# Shaping a minibinder for a Paenibacillus GIY-YIG nuclease family protein

The binder covers a patch of loops and helices on a GIY-YIG nuclease family protein from Paenibacillus. This surface mixes leucine, alanine and tyrosine side chains with lysines and accessible backbone groups.

Target sequence: MFTIKDELLSMIRVAGVKVLDEQIQVENRGNPHKLTKLNGKIVVYTFSYEGQHLKIGKAGPKSAARVNSHHYDPDSSMSNLSKSILGDTDFELYALSKSTVGEWIKNNTERIDILIDYQLGIFILNFVEAYLHLKFQPKYEGYEGQRRK

Starting minibinder, 94 residues: SDAETMLRYYSAEEILELSIEDMEEVGEDFGVTPEQVSKLSKAYFKSLSEEDQKKKFASLLDQLREEAEAGASAATKAETFKYLLALHQVILSQ

Co-folded model of the target and the binder:
Amino acid sequence: MFTIKDELLSMIRVAGVKVLDEQIQVENRGNPHKLTKLNGKIVVYTFSYEGQHLKIGKAGPKSAARVNSHHYDPDSSMSNLSKSILGDTDFELYALSKSTVGEWIKNNTERIDILIDYQLGIFILNFVEAYLHLKFQPKYEGYEGQRRK
Amino acid sequence: SDAETMLRYYSAEEILELSIEDMEEVGEDFGVTPEQVSKLSKAYFKSLSEEDQKKKFASLLDQLREEAEAGASAATKAETFKYLLALHQVILSQ
């Protein structure tokens, strides 16, 4: 029984916040990862490889391009999934490069998106992100700079 | 950019599934606003068959990808994206 949605709804309601079932949707991106359609929603998403969660991302409003590129493109930011994979000796066997890692992620990781109604607001977004970090303890945590020190 | 990366990773058919709102948000990375979309371009695109609209969309997407790979100026890529956005709106309105 998969209940991450039920867990989130329960915790939000325990906190005294009204939430409707349809205001939180959990979607598997498939293999290869399908394009995430936001339609004004906000999102927390997680990547896993062979059951190990690697990275959690979140995006507020106006993030349609970012949610479909940020963790696949090593040049997108200083700290993202693709850079972490390129630097991780556990993936050395695949001989990945800046030009191949994005497609490799689309085909070789599981991506789950938690789409959240914008009206629930930023505090719910941050709560969901924090909950997933606690629950999954992803291999690549936080910003790259934090890890270096 | 995020927009250029997203447009490279997905097929024309998948990008056509984006809502108008999502596609306009993608346009922000190109410095394109919805107000910059030409009514004349939309009128021309509306005159095409549905099949030709989709073929033109795929062609514009390929053009934008080639421009990005070639290191074309921001202005050149923005101009191509304006046509892409206009045609996206026409296809979704039908």
């Amino acid at each position: 029984m998969f209940t991450i949605k039920d867990e989130l709804l329960s915790m939000i309601r325990v906190a005294g916040v009204k939430v409707l079932d349809e205001q939180i949707q959990v979607e598997n991106r498939g293999n290869p990862h399908k394009l995430t359609k936001l339609n004004g929603k906000i999102v927390v998403y997680t990547f896993s490889y062979e059951g190990q969660h690697l990275k959690i991302g979140k995006a507020g409003p106006k993030s349609a391009a970012r949610v479909n590129s940020h963790h696949y493109d090593p040049d997108s930011s200083m700290s993202n999934l693709s850079k972490s994979i390129l630097g991780d000796t556990d993936f050395e066997l695949y001989a990945l490069s800046k030009s191949t890692v994005g497609e490799w992620i689309k085909n070789n990781t599981e991506r789950i998106d938690i789409l959240i109604d914008y009206q629930l607001g930023i505090f719910i977004l941050n709560f969901v992100e924090a909950y997933l970090h606690l629950k999954f303890q992803p291999k690549y945590e936080g910003y790259e700079g934090q890890r270096r020190k | 950019s995020d927009a250029e990366t997203m447009l490279r990773y997905y097929s024309a058919e998948e990008i056509l599934e984006l809502s108008i709102e999502d596609m306009e948000e993608v346009g922000e990375d190109f410095g394109v606003t919805p107000e910059q979309v030409s009514k004349l371009s939309k009128a021309y695109f509306k005159s095409l068959s549905e099949e030709d609209q989709k073929k033109k969309f795929a062609s514009l997407l390929d053009q934008l990808r080639e421009e990005a790979e070639a290191g074309a100026s921001a202005a050149t890529k923005a101009e191509t994206f304006k046509y892409l956005l206009a045609l996206h709106q026409v296809i979704l309105s039908q």

Every structure and outcome here reflects a computed view of the interface, with nothing measured in a laboratory. Each candidate carries one or more binder substitutions and is compared with the incumbent, the best design so far, which only an improvement replaces.

## Leu18→Gln/Glu25→Gln

What do glutamines at both positions do? They are predicted to weaken binding greatly. In the incumbent, loop residue Leu18 rests against target Leu35, while Glu25 in helix 3 meets target Lys62 and hydrogen-bonds to the backbone of target Ser63 and Ala64. The candidate cannot be placed reliably, and neither substitution can be blamed alone.

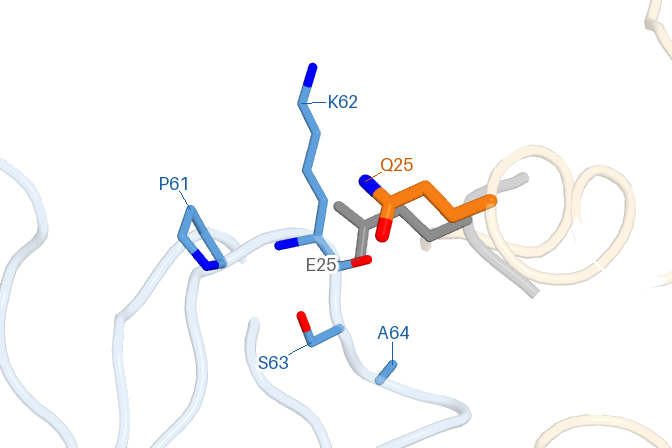
Glu25→Gln is shown with the old side chain gray, the new one orange, and target Pro61, Lys62, Ser63 and Ala64 blue. Dashes in these pictures mark polar contacts in a single prediction; the text follows the consensus of the predictions, so the two can differ.

## Asp22→Asn/Glu25→His

How does replacing these helix 3 acids turn out? The candidate is a far poorer predicted binder. Binder Asp22 normally hydrogen-bonds to the backbone of target Leu38 and Asn39. Carboxylates suit backbone NH groups, so removing both may explain why no dependable binding position emerges, although their effects cannot be separated.

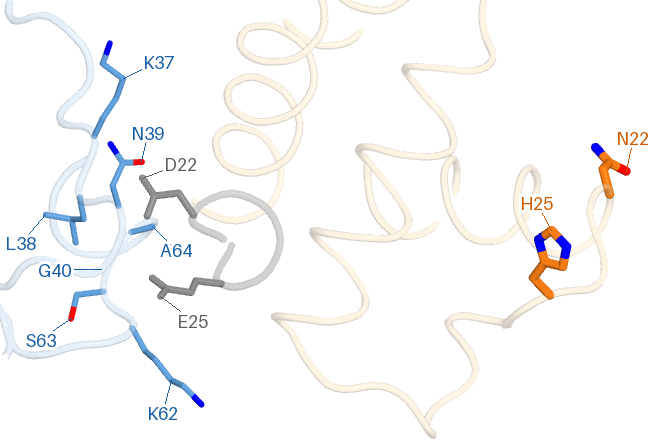
Asp22→Asn/Glu25→His is overlaid on the earlier pose near target Leu38, Asn39, Lys62 and Ala64.

## Glu17→Lys

What follows a charge reversal in helix 2? The predicted effect is strongly negative. Binder Glu17 forms a salt bridge with target Lys37, whereas the candidate's placement is uncertain. Repulsion between the two lysines is a plausible cause.

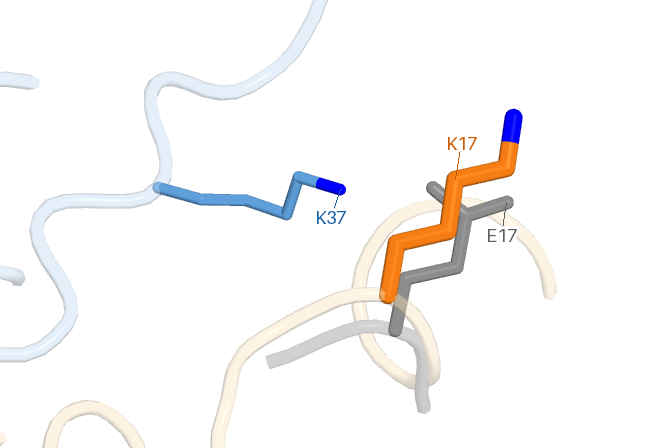
Glu17→Lys appears beside target Lys37.

## Thr5→Ser

Does removing a methyl group in helix 1 matter? It is computed to be favorable, and this candidate becomes the incumbent. Serine keeps threonine's hydrogen bond to target Asp73, while binder positions 2 and 5 both stop pressing against target Ser69. These contacts do not explain the gain.

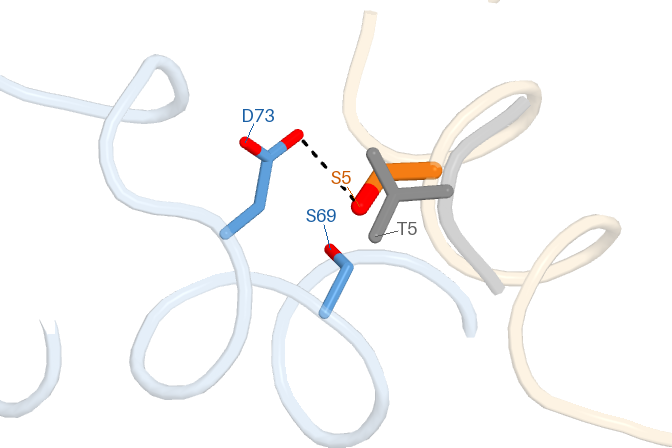
Thr5→Ser is drawn with target Ser69 and Asp73.

## Met6→Ile/Asp22→Glu

What about a branched residue in helix 1 with a longer acid in helix 3? This candidate is expected to be a much weaker binder. In the incumbent, Met6 touches target Asn68 and Asp22 fits against target Leu38 and Ala64. No trustworthy arrangement remains afterward. Either the branching or the extra length could spoil the fit.

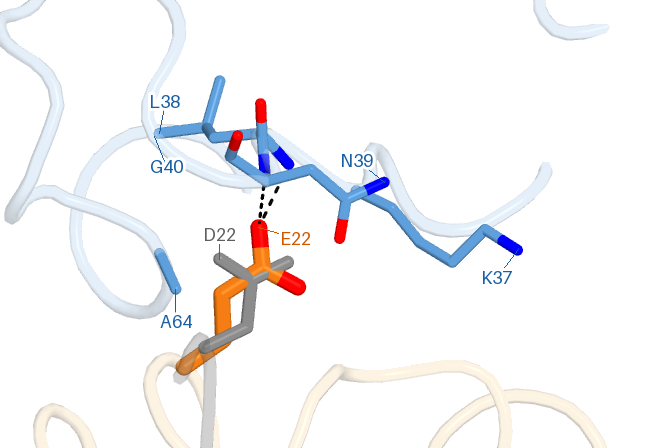
Asp22→Glu is shown among target Lys37, Leu38, Asn39, Gly40 and Ala64.

## Leu18→Trp

How does a large aromatic ring fare in this loop? It is computed to be highly unfavorable. Leucine sits against target Leu35, but with tryptophan the binder has no convincing placement. The ring may be too bulky for the space.

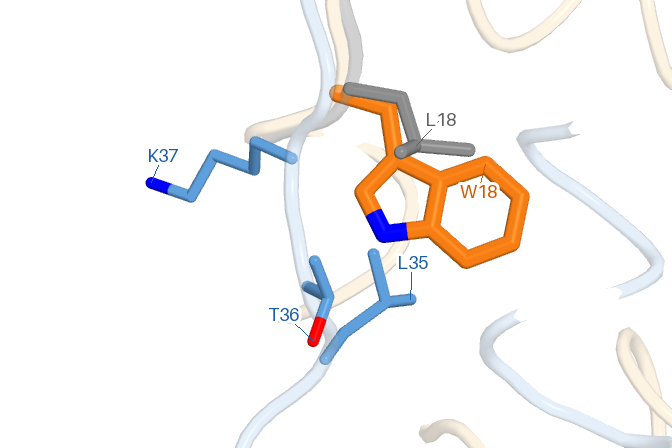
Leu18→Trp is superimposed on the earlier pose beside target Leu35, Thr36 and Lys37.

## Tyr10→Ile

What happens when this loop tyrosine becomes isoleucine? Binding is predicted to weaken sharply. Tyrosine spans target Leu35, Asn68 and Lys106, while isoleucine reaches only Leu35. Contacts appear elsewhere, but binder Asp2 and Tyr9 lose hydrogen bonds. The ring's reach probably helps seat the neighboring helix.

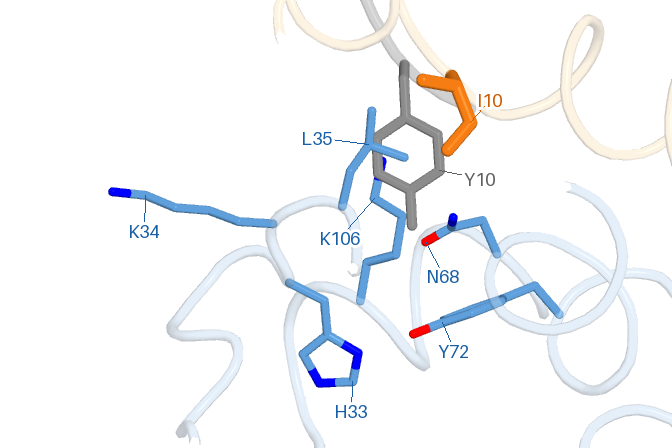
Tyr10→Ile is pictured with target residues including Leu35, Asn68, Tyr72 and Lys106.

## Ser5→Thr/Tyr9→Leu

What comes of restoring threonine and placing leucine further along helix 1? The pair is predicted to strengthen binding, and both are carried forward. Binder Thr5 regains contact with target Ser69. Binder Leu9 stays against target Tyr72 and Lys106, trades Gly102 for Glu103, and gives up tyrosine's hydrogen bond to the Tyr72 backbone.

This candidate differs from the start only at position 9, which suggests that leucine fits there better than tyrosine. The salt bridge from binder Glu17 to target Lys37 also disappears, so that pairing seems dispensable.

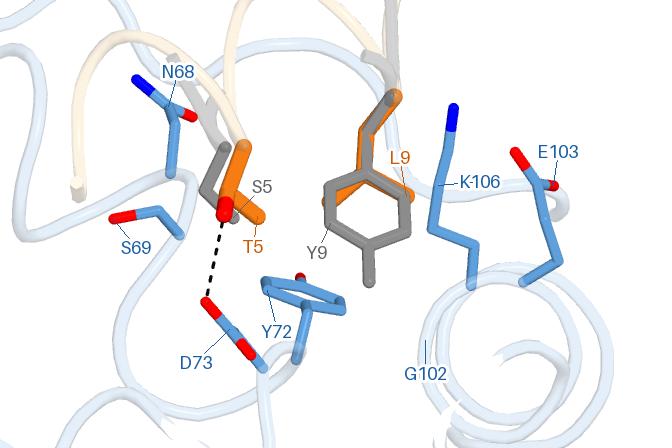
Ser5→Thr/Tyr9→Leu is shown near target Ser69, Tyr72, Asp73, Glu103 and Lys106.

## Asp22→Gln

How does a longer, neutral side chain compare with aspartate? It makes a poorer predicted binder. Glutamine still touches target Ala64 but loses the backbone hydrogen bonds to target Leu38 and Asn39. Binder Ser19 and Glu25 lose their hydrogen bonds too, suggesting that the short acid positions this whole region.

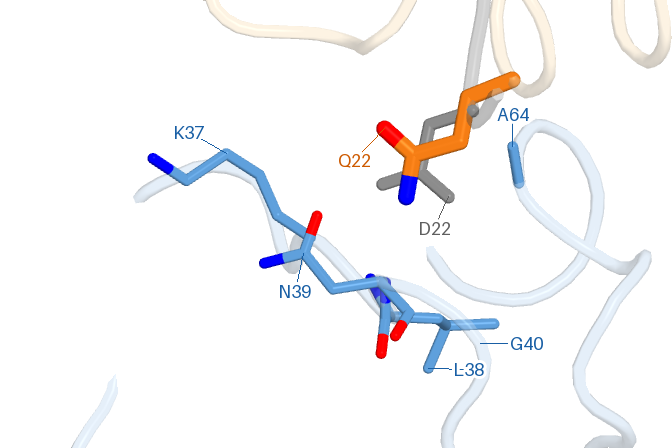
Asp22→Gln appears with target Lys37, Leu38, Asn39, Gly40 and Ala64.

## Leu18→Ala

What does trimming the loop leucine do? Predicted binding is essentially unchanged, so Leu18 stays. Alanine only grazes target Leu35 and Lys37. New contacts elsewhere, including a salt bridge from binder Glu14 to target Lys106, may compensate.

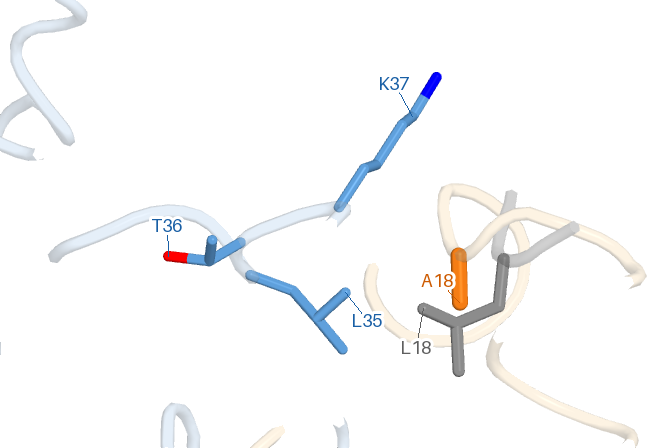
Leu18→Ala is drawn beside target Leu35, Thr36 and Lys37.

## Ala3→Trp

What is the effect of added bulk early in helix 1? The predicted effect is negative. Like alanine, tryptophan merely brushes target Ala65, so its large surface adds no packing. The contacts leave the decline unexplained.

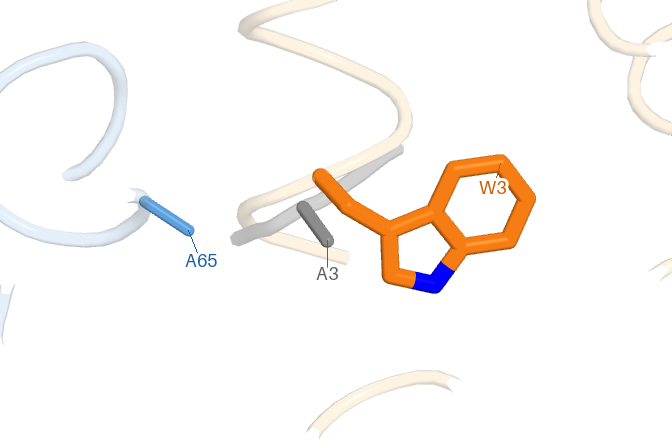
Ala3→Trp is shown next to target Ala65.

## Glu21→Leu/Asp22→Phe

How do hydrophobic residues perform in place of these adjacent acids? They are computed to be very unfavorable. In the incumbent, Glu21 only skims target Asn39 and Gly40, whereas Asp22 bonds to the target backbone. The candidate has no reliable placement. Phenylalanine's side chain cannot make those bonds, a likely factor, though Leu21 may contribute.

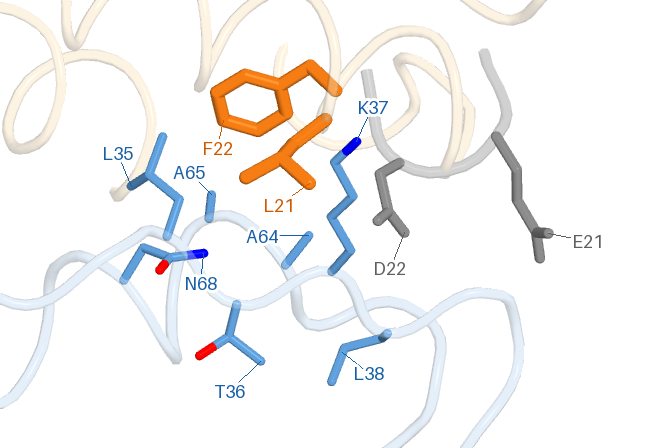
Glu21→Leu/Asp22→Phe is pictured near target Leu35, Leu38, Ala64, Ala65 and Asn68.

## Leu9→Asn

What if a polar residue of similar size replaces this leucine? The candidate is expected to be a weaker binder. The backbone hydrogen bond to target Lys106 survives, but packing against target Tyr72, Glu103 and Lys106 is lost. Their ring and aliphatic segments probably prefer a nonpolar neighbor.

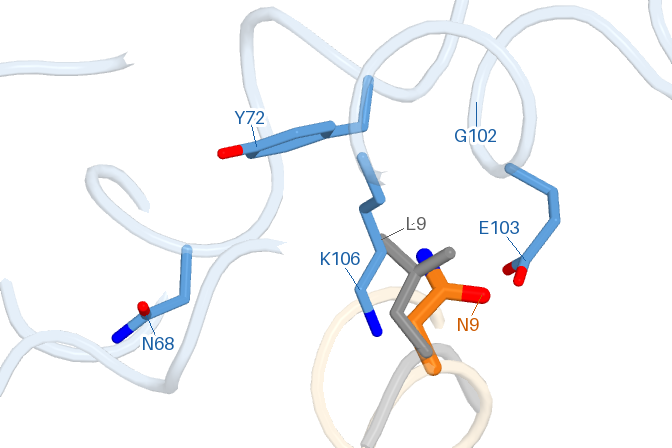
Leu9→Asn appears among target Asn68, Tyr72, Gly102, Glu103 and Lys106.

## Glu25→Ser

How does a small hydroxyl side chain fare in helix 3? It yields a better predicted binder, which becomes the incumbent. Serine retains contact with target Lys62 but drops glutamate's hydrogen bonds to the backbone of target Ser63 and Ala64. The contacts offer no clear reason for the gain, though a short, neutral side chain may cost less to immobilize and strip of water.

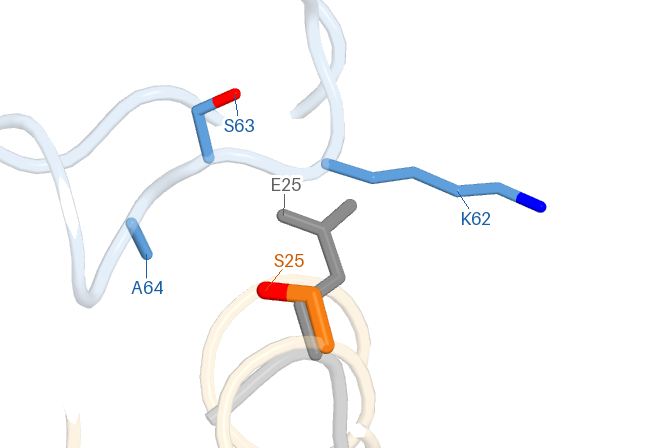
Glu25→Ser is drawn with target Lys62, Ser63 and Ala64.

## Gln89→Lys

Does a positive charge in helix 6 make a difference? The predicted effect is about neutral, and the incumbent stays. Neither side chain makes a lasting contact with the target, which probably accounts for the result.

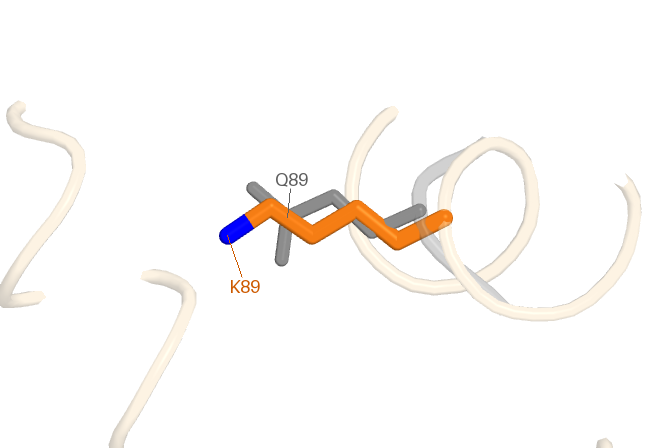
Gln89→Lys is shown with no target residue near enough to draw.

## The final design

The best design overall is Tyr9→Leu/Glu25→Ser, with position 5 back at its original threonine. It is expected to be a much stronger binder than the start, and its interface is predicted with confidence.

Final sequence: SDAETMLRLYSAEEILELSIEDMESVGEDFGVTPEQVSKLSKAYFKSLSEEDQKKKFASLLDQLREEAEAGASAATKAETFKYLLALHQVILSQ

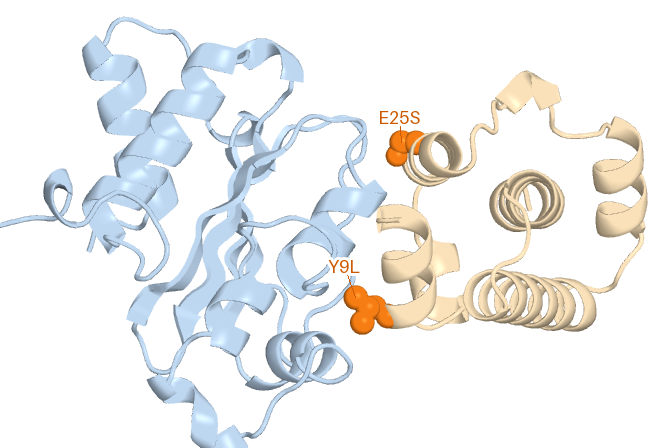
The final complex shows the target in pale blue and the binder in pale orange, with binder Leu9 and Ser25 as orange spheres.

## What this target wants from a binder

The predictions favor a short acid at binder position 22, where aspartate bonds to the backbone of target Leu38 and Asn39. Every candidate replacing it fares worse, although only glutamine is tested alone. They also favor tyrosine's reach at binder position 10, nonpolar leucine at 9 against target Tyr72, and small serine at 25 beside target Lys62.

Binder Asp2, Thr5 and Met6 support the modelled interface along helix 1, with either threonine or serine at position 5 able to hydrogen-bond to target Asp73. Binder position 18 accepts leucine or alanine.

In the binder, the predictions argue against lysine at 17 opposite target Lys37, tryptophan at 3 or 18, isoleucine at 10 and asparagine at 9. They do not reward every hydrogen bond, since both retained substitutions give up hydrogen bonding to the target's backbone.